# Reshaping an Antibody Interface on a Cold Shock Domain

Target, a cold shock domain-containing protein from Vibrionaceae: MANHRGYITVYEPLKGIGFIRRDRGKDVFLHYSNLDCPEESIIPGAYVTFELKDTPKGPRAEKIQVIGSID

Starting binder, an antibody Fv made of a VH and a VL chain: VH: QVQLQQSGAELARPGASVKLSCKASGYNFTEGAMQWLKQRPGQGLEWIGAIFTAFGDTKFTQKFKDKATLTADKSSTTAYMQLSSLASEDSAVYYCARSSVDSASRGYWGQGTTLTVSS VL: QAVVTQESALTTSPGETVTLTCRSSTGAVTTSNGANWVQEKPDHLFTGLIGGRLKRAPGVPARFSGSLIGDKAALIITGAQTEDEAIYFCALLYDVTKVFGGGTKLTVL

Co-folded model of the target and the binder:
Amino acid sequence: MANHRGYITVYEPLKGIGFIRRDRGKDVFLHYSNLDCPEESIIPGAYVTFELKDTPKGPRAEKIQVIGSID
Amino acid sequence: QVQLQQSGAELARPGASVKLSCKASGYNFTEGAMQWLKQRPGQGLEWIGAIFTAFGDTKFTQKFKDKATLTADKSSTTAYMQLSSLASEDSAVYYCARSSVDSASRGYWGQGTTLTVSS
Amino acid sequence: QAVVTQESALTTSPGETVTLTCRSSTGAVTTSNGANWVQEKPDHLFTGLIGGRLKRAPGVPARFSGSLIGDKAALIITGAQTEDEAIYFCALLYDVTKVFGGGTKLTVL
Repeated sequence: MANHRGYITVYEPLKGIGFIRRDRGKDVFLHYSNLDCPEESIIPGAYVTFELKDTPKGPRAEKIQVIGSID
Repeated sequence: QVQLQQSGAELARPGASVKLSCKASGYNFTEGAMQWLKQRPGQGLEWIGAIFTAFGDTKFTQKFKDKATLTADKSSTTAYMQLSSLASEDSAVYYCARSSVDSASRGYWGQGTTLTVSS
Repeated sequence: QAVVTQESALTTSPGETVTLTCRSSTGAVTTSNGANWVQEKPDHLFTGLIGGRLKRAPGVPARFSGSLIGDKAALIITGAQTEDEAIYFCALLYDVTKVFGGGTKLTVL
């Protein structure tokens, strides 16, 4: 339903993991398996939309799409 | 062919506002972002901020949050930057630069707009 | 506020390999800094060269490459050409904002 938005702060391609920073709240965990976009577009400064899932380990992003980048 | 055509030189008085434009062509304007930069002699390049044209979201360097306003008009594929409360330190060349949803489309800059603020 | 530092000037000759560096005042440059490189030629002609994950932009000659070397980002020009004479800026991402270095004036003689 309503998408969350934020920026990629770090992405480790060999591990397929990263984090998304929001204006408010904790950083959101990103795993490559939840991308709805090419992995090559996940760079620091990419601006993404995602669905938020709360997990015991913290917030996690699903259905991640890149909509722009400041890189 | 991607092109960014910026508006012409501006002369303004202290305290005034100015609105600079950046007309984009040759790509889907709603994909990616338009960045804005400031270049003063001896000051190098400063990143002002960006507008993500799909939703109109903006981000700014803290210094420019209360100085600059970024907007975009999808129908004319034009990005705008308004600078308010002009002072002599706002005299500079201002650039727009395109970034996209992927790295393959980046690297396009406008030709620059010179703003002179004089009393 | 982070400071990004580049060599102010470098001189090379056609055919030589030259390395331009980009240092962060906050520590080692990492992949999280999204180092990118922009070329400025006379009359304010700016062209992006190297971007996200140190990839060349389309149309940029293969002699240009980006890397992380030690604690710095680097732009390497392998086999410099006379038309490479220009000013080169690096930019580093800090969270959601960019900071540019002062630029390196490259002379090719």

Residues are numbered sequentially along each chain as shown, not by an antibody scheme. Every structure and every binding change here is computed; none has been confirmed by measurement.

## The site

Cold shock domains are small β-barrels that typically bind single-stranded nucleic acids. The binder covers a mixed patch of this one. Target Tyr7, Tyr47, Ile67 and Ile70 offer nonpolar surface, target Arg5 and Arg21 carry positive charge, and target Glu39, Glu40 and Asp71 carry negative charge.

In the starting model, VH Phe52 and Phe55 cover much of the nonpolar patch, and VH Asp57 forms a salt bridge with target Arg5. On the other side, VL Arg53 reaches the backbone of target Glu39, while VL Leu93 and Val96 pack on target Pro44, Ile70 and Tyr7.

Each trial applies its swaps to the incumbent, the best design so far. If the result is predicted to bind better, it becomes the new incumbent.

## CDR-H2 and the loops around it

Trial 1 puts valine in place of VH Phe52, aspartate in place of VH Ser99, tyrosine in place of VL Leu93 and glutamine in place of VL Val96. Under these four swaps, predicted binding to the target is far worse, and the incumbent stays. Phe52 had packed on target Tyr7, Tyr47, Gly68, Ser69 and Ile70, and the Ser99 side chain had hydrogen-bonded to the backbone of target Ser69. The model cannot place the new complex reliably, so no contacts are available to explain the loss.

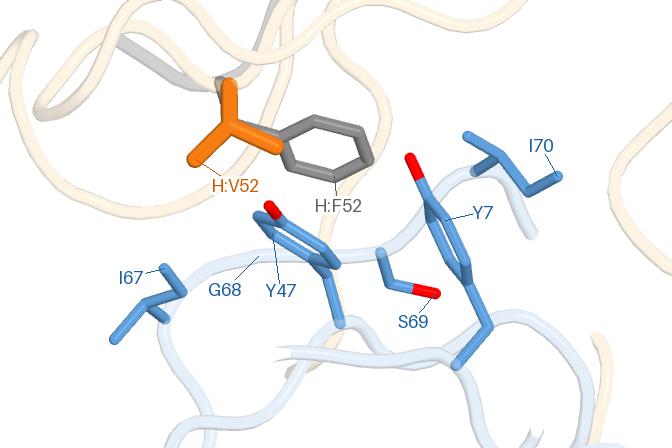
Valine (orange) in place of VH Phe52 (gray), laid onto the earlier design's pose, with target Tyr7, Tyr47, Ile67, Gly68, Ser69 and Ile70 in blue. In every panel, a dashed line is a polar contact in that particular model; the text counts only contacts that most of the models share.

Trial 2 puts isoleucine in place of VH Phe52, glutamate in place of VH Ala54, valine in place of VH Ser99 and asparagine in place of VL Val96. Predicted affinity after this set stands below that of the incumbent, which is kept. Ile52 packs on target Tyr47 and Ile67 only. Asn96 keeps target Tyr7 and gains a hydrogen bond to target Tyr47, but VH Asp57 loses its own contacts with that tyrosine. Val99 now sits against target Asp71; a likely cost is that valine's side chain cannot replace serine's hydrogen bond. Glu54 makes no steady contact.

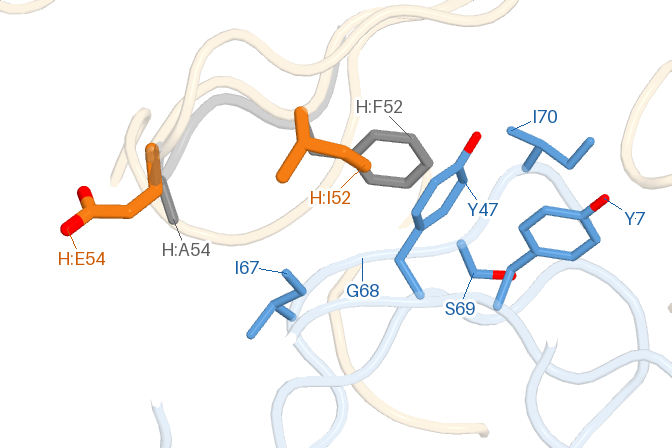
Isoleucine in place of VH Phe52 and glutamate in place of VH Ala54, near target Tyr7, Tyr47, Ile67, Gly68, Ser69 and Ile70.

Trial 3 puts tyrosine in place of VH Gly32, valine in place of VH Asp57, tyrosine in place of VH Val101 and leucine in place of VL Gly34. With these in place, binding is predicted to fall by a large margin, so the incumbent stands. Gly32 loses its backbone-to-backbone hydrogen bond with target Ile67, and Tyr101 leaves that residue for target Ser41 and Val66. Leu34 gains packing on target Ile43, Pro44 and Asp71. Part of the loss may come from position 57, where uncharged valine cannot form the salt bridge with target Arg5.

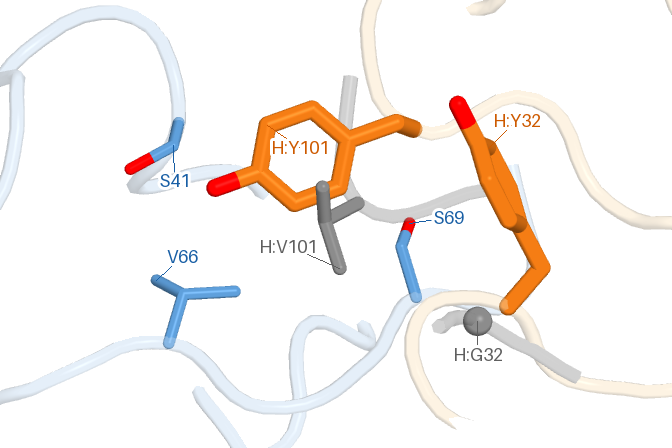
Tyrosine in place of VH Val101 and of VH Gly32, with the old binder laid onto the new pose, near target Ser41, Val66 and Ser69.

Trial 4 puts valine in place of VH Phe52 and methionine in place of VH Phe55. The pair is worth a look, because it is predicted to impair binding badly; the incumbent remains. Val52 touches target Tyr47 and Ile67 but gives up target Tyr7, Gly68, Ser69 and Ile70. Met55 keeps target Arg5 and Ile67 and loses target Thr49. The probable reason is size: two broad aromatic side chains become narrower ones, and contact shrinks at both places.

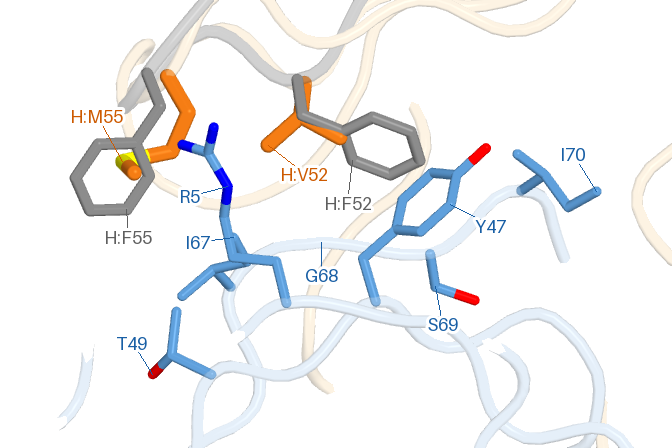
Valine in place of VH Phe52 and methionine in place of VH Phe55, near target Arg5, Tyr47, Thr49, Ile67, Gly68, Ser69 and Ile70.

## CDR-H2 with the light-chain loops

Trial 5 puts valine in place of VH Phe52 again, this time with alanine in place of VL Gly34. Against the target, this form is predicted to perform worse than the incumbent, which carries on. Val52 has the same reduced footprint, on target Tyr47 and Ile67. Ala34 only grazes target Pro44 and Asp71, much as the glycine grazed Asp71. The smaller side chain at 52 is the likelier source of the loss, though the pair does not prove it.

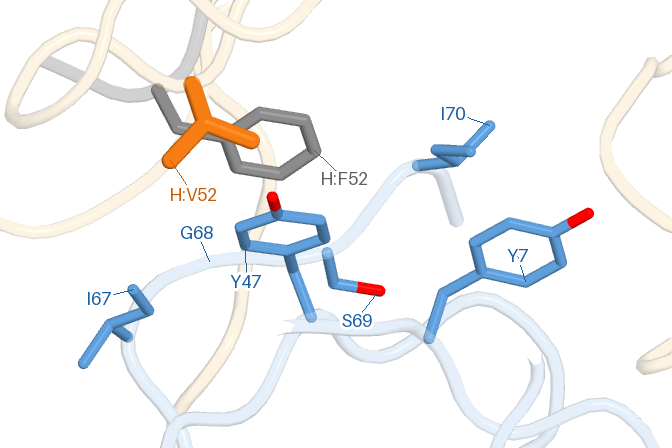
Valine in place of VH Phe52, near target Tyr7, Tyr47, Ile67, Gly68, Ser69 and Ile70.

Trial 6 puts asparagine in place of VL Gly34 and methionine in place of VL Leu93. Quick pass on this pair: it looks binding-neutral in the prediction, and the incumbent is retained. Asn34 gains hydrogen bonds to target Asp71 and to the backbone of target Pro44. Met93 keeps leucine's packing on target Pro44 and Ile70 and adds target Gly45, as might be expected of two nonpolar side chains of similar size. Why the extra bonds bring no predicted gain is not clear from the contacts.

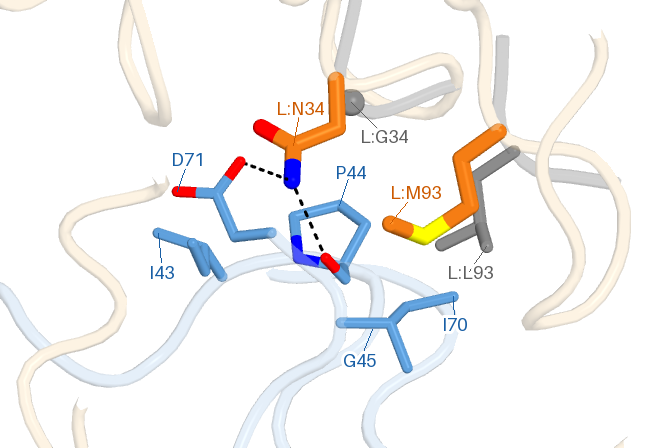
Methionine in place of VL Leu93 and asparagine in place of VL Gly34, near target Ile43, Pro44, Gly45, Ile70 and Asp71.

Trial 7 puts leucine in place of VH Phe52 and aspartate in place of VL Arg53. Under this pair, predicted binding is far worse, and the incumbent holds. Leu52 retains only target Tyr47 and Gly68. Arg53 had packed on target Ile43 and hydrogen-bonded to the backbone of target Glu39; Asp53 does neither and lies close to target Asp71. Repulsion between those two negative charges probably contributes.

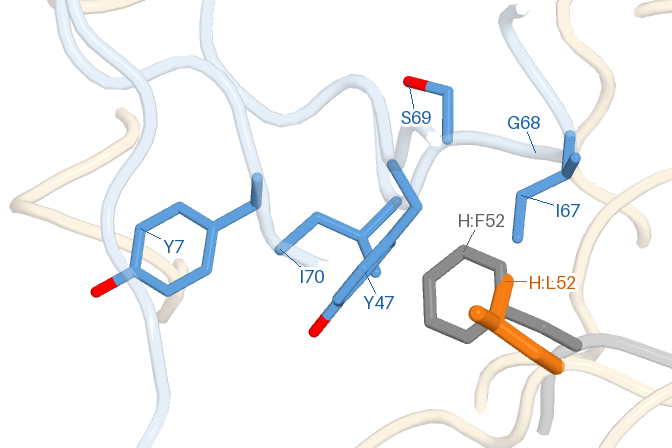
Leucine in place of VH Phe52, near target Tyr7, Tyr47, Ile67, Gly68, Ser69 and Ile70.

## CDR-H1 and the tip of CDR-H2

Trial 8 puts isoleucine in place of VH Glu31 and lysine in place of VH Ala54. Predicted affinity after this pair stands above that of the incumbent, so both swaps are carried forward. Ile31 grazes target Ile67 about as lightly as the glutamate did. Lys54 packs on target Ile67, where alanine had no steady contact; lysine's longer side chain plausibly makes that reach possible. The two effects are not separated.

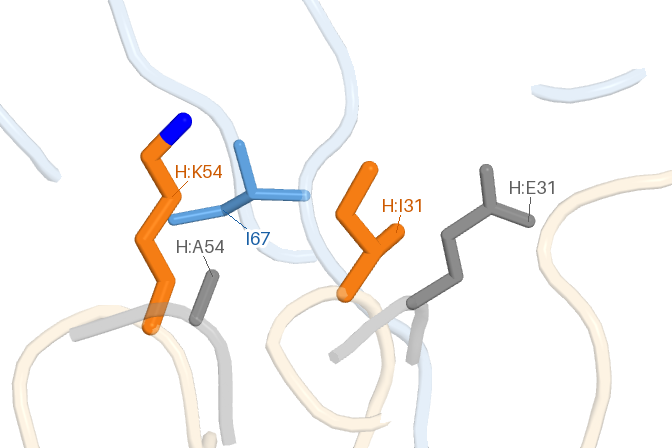
Isoleucine in place of VH Glu31 and lysine in place of VH Ala54, near target Ile67.

Trial 9 puts histidine in place of VH Phe52, aspartate in place of VL Asn36, phenylalanine in place of VL Val96 and serine in place of VL Thr97. With these in place, binding is predicted to fall steeply, and the incumbent is unchanged. Phe52 had covered target Tyr47, Gly68, Ser69 and Ile70, and Val96 had packed on target Tyr7. Asn36 and Thr97 made only light contact, with target Asp71 and Ile70. No trustworthy placement emerges for the new complex, so the cause stays open.

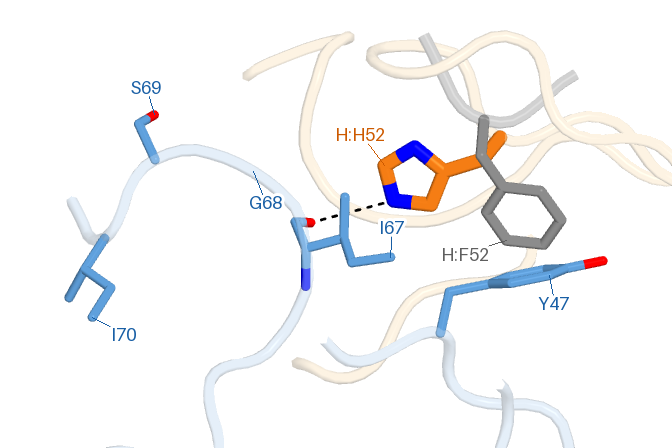
Histidine in place of VH Phe52, near target Tyr47, Ile67, Gly68, Ser69 and Ile70.

Trial 10 puts glutamine in place of VH Phe52 and tryptophan in place of VH Phe55. The pair is worth a look, because it is predicted to impair binding severely; the incumbent stays. Phe55 had packed on target Arg5 and Ile67, next to Phe52's patch. This model too is unreliable, so contacts cannot settle the matter, but polar glutamine is a doubtful match for a largely nonpolar surface.

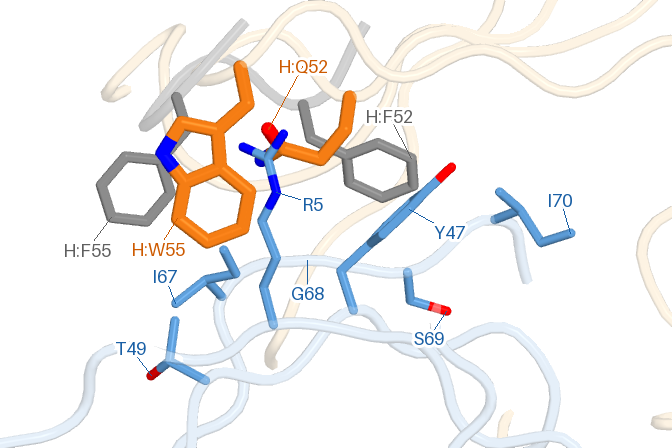
Tryptophan in place of VH Phe55 and glutamine in place of VH Phe52, near target Arg5, Tyr47, Thr49, Ile67, Gly68, Ser69 and Ile70.

## Charged and polar contacts across both chains

Trial 11 puts threonine in place of VH Asp57 and arginine in place of VL Lys98. Against the target, this form is predicted to perform worse than the incumbent, which is kept. Thr57 preserves the hydrogen bond and packing with target Tyr47. Arg98 still bonds to the backbone of target Ile70 and adds a salt bridge with target Asp71. What disappears is the salt bridge between Asp57 and target Arg5, which neutral threonine cannot make, and that is the likeliest cost.

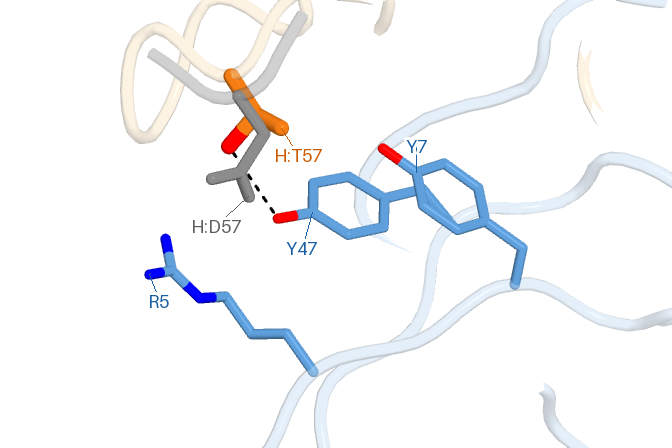
Threonine in place of VH Asp57, near target Arg5, Tyr7 and Tyr47.

Trial 12 puts aspartate in place of VH Ser103, leucine in place of VL Asn36, aspartate in place of VL Gly52 and phenylalanine in place of VL Leu93. Quick pass on this set: it seems to hurt binding a great deal, by prediction, and the incumbent stands. Ser103 had grazed target Glu40, and the Gly52 backbone had hydrogen-bonded to target Asp71. The new complex has no dependable pose. Still, both aspartates add negative charge near negative target residues, which may count against them.

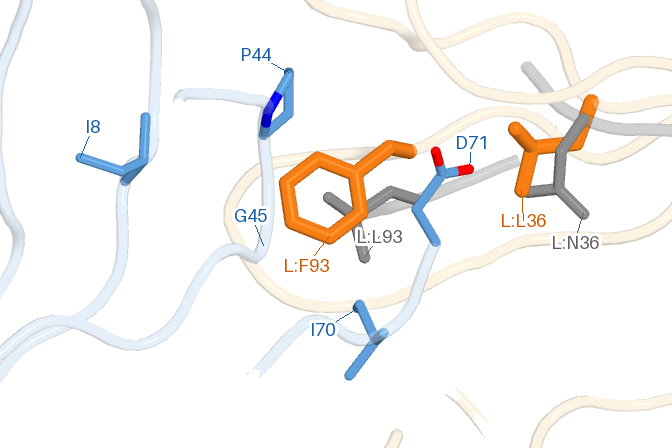
Phenylalanine in place of VL Leu93 and leucine in place of VL Asn36, near target Ile8, Pro44, Gly45, Ile70 and Asp71.

Trial 13 puts isoleucine in place of VH Lys59, glutamate in place of VH Ser99, proline in place of VL Arg53 and leucine in place of VL Val96. Under these four, predicted binding is worse, and the incumbent remains. Ile59 packs on target Tyr7 but loses a salt bridge with target Asp23. Glu99 merely grazes target Ser69. Leu96 keeps target Tyr7. Pro53 holds on to target Ile43 alone, losing target Tyr11, Pro13 and Glu40 as well as hydrogen bonds to the backbones of target Glu39 and Ile42. Proline's side chain cannot form such bonds, a probable part of the loss.

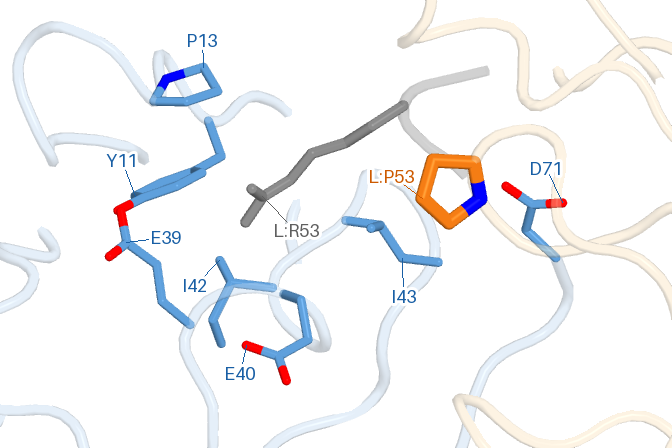
Proline in place of VL Arg53, near target Tyr11, Pro13, Glu39, Glu40, Ile42, Ile43 and Asp71.

## CDR-H3, CDR-L1 and CDR-L3

Trial 14 puts asparagine in place of VH Thr30 and asparagine in place of VL Val96. Predicted affinity after this pair stands above that of the incumbent, and both swaps are carried forward. Position 30 has no steady target contact before or after, and Asn96 packs on target Tyr7 as valine did. Elsewhere, VH Asp57 gains packing on target Arg5, and VL Ser32 gains a hydrogen bond to the backbone of target Thr9. The swapped residues' own contacts do not explain the gain.

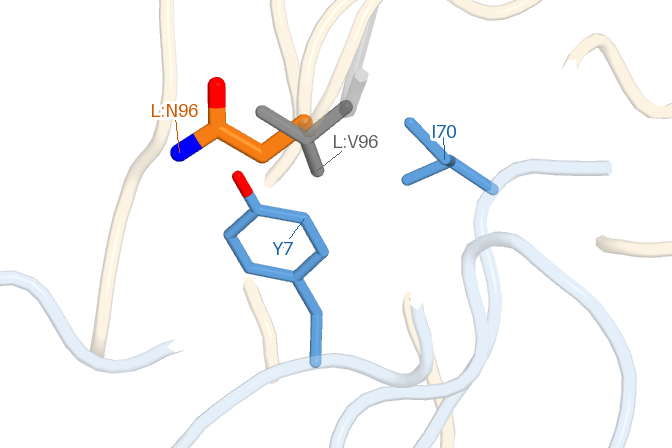
Asparagine in place of VL Val96, near target Tyr7 and Ile70.

Trial 15 puts isoleucine in place of VH Phe52 and valine in place of VH Ser99. With this pair in place, binding is predicted to fall, and the incumbent holds. Ile52 trades target Gly68, Ser69 and Ile70 for target Ile67, keeping target Tyr47. Val99 packs on target Asp71, an awkward pairing of a nonpolar side chain with a charged one that may add to the loss. VH Lys54 also lets go of target Ile67, and VH Lys59 loses its salt bridge with target Asp23.

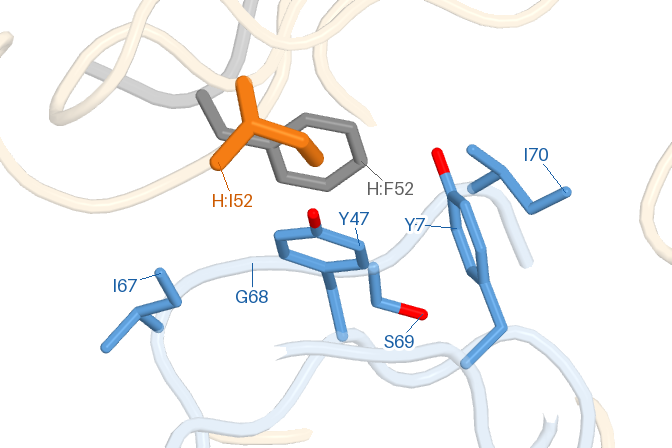
Isoleucine in place of VH Phe52, near target Tyr7, Tyr47, Ile67, Gly68, Ser69 and Ile70.

Trial 16 puts isoleucine in place of VH Phe52, arginine in place of VH Ser105, threonine in place of VH Gly107 and asparagine in place of VL Ser32. The set is worth a look, because it is predicted to improve binding to the target; all four swaps are carried forward. Ile52 again packs on target Tyr47 and Ile67. Arg105, where serine had no steady contact, packs on target Ile43, bonds to the backbone of target Glu40 and forms a salt bridge with target Asp71. That pairing of opposite charges is a plausible source of the gain, though the set does not isolate it. Asn32 packs on target Val10 and bonds to the backbone of target Tyr11 instead of Thr9, while Thr107 only grazes target Asp71.

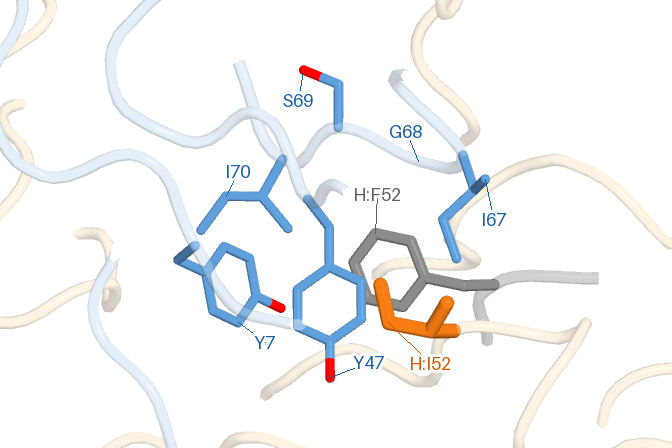
Isoleucine in place of VH Phe52, near target Tyr7, Tyr47, Ile67, Gly68, Ser69 and Ile70.

Trial 17 puts arginine in place of VL Gly51 and phenylalanine in place of VL Leu93. Against the target, this form is predicted to perform worse than the incumbent, which stays. Arg51 forms a salt bridge with target Asp71, and Phe93 adds target Gly45 and Asp71 to leucine's contacts. Meanwhile VH Ile31, Asp57 and Ser99 lose packing on target Ile67, Arg5 and Ser69. The added bulk may disturb those contacts, but nothing here shows it directly.

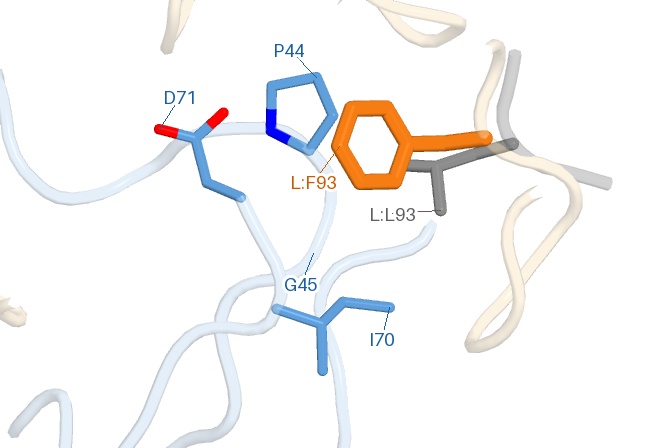
Phenylalanine in place of VL Leu93, near target Pro44, Gly45, Ile70 and Asp71.

## The resulting complex

The best design overall is the one from trial 16, predicted to bind far better than the start. It combines the swaps of trials 8, 14 and 16.

Final binder, VH and VL: VH: QVQLQQSGAELARPGASVKLSCKASGYNFNIGAMQWLKQRPGQGLEWIGAIITKFGDTKFTQKFKDKATLTADKSSTTAYMQLSSLASEDSAVYYCARSSVDSARRTYWGQGTTLTVSS VL: QAVVTQESALTTSPGETVTLTCRSSTGAVTTNNGANWVQEKPDHLFTGLIGGRLKRAPGVPARFSGSLIGDKAALIITGAQTEDEAIYFCALLYDNTKVFGGGTKLTVL

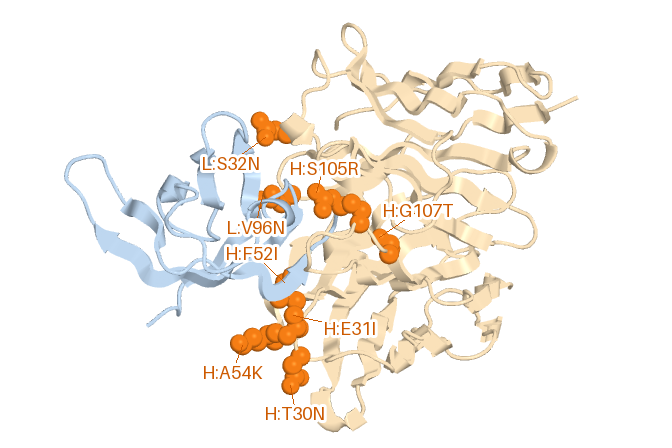
The whole final complex, with the target in pale blue, the binder in pale orange and the side chains that differ from the start as orange spheres.

## What this target wants from a binder

Every trial changes at least two positions, so these lessons are what the predictions favor, not proven single effects.

The nonpolar patch around target Tyr47, Ile67 and Ile70 favors hydrophobic side chains from CDR-H2. At VH 52, phenylalanine serves the early designs and isoleucine the final one, yet isoleucine also appears in two losing sets, so its value seems to depend on its partners. Valine, leucine, histidine and glutamine appear there only in losing sets. Phenylalanine is the safer choice at VH 55, since methionine and tryptophan both come with large predicted losses.

Target Arg5 calls for a negative partner. VH Asp57 supplies it, and both neutral replacements accompany losses.

The acidic side, target Glu39, Glu40 and Asp71, favors positive or hydrogen-bonding side chains. In the final model VH Arg105, VL Arg53 and VL Lys55 all form salt bridges there. New aspartates near this side, at VH 103 or VL 36, 52 and 53, occur only in sets with large predicted losses and are best avoided. More positive charge is no guarantee, however: arginines at VL 51 and VL 98 each gain a salt bridge with target Asp71 in pairs that still lose.

Small polar serine is favored at VH 99, where aspartate, glutamate and valine all sit in losing sets. At VL 93, leucine works and methionine looks equivalent, while the larger aromatics come with losses. At VL 96, beside target Tyr7, asparagine is in the final design, though it also appears in one losing set.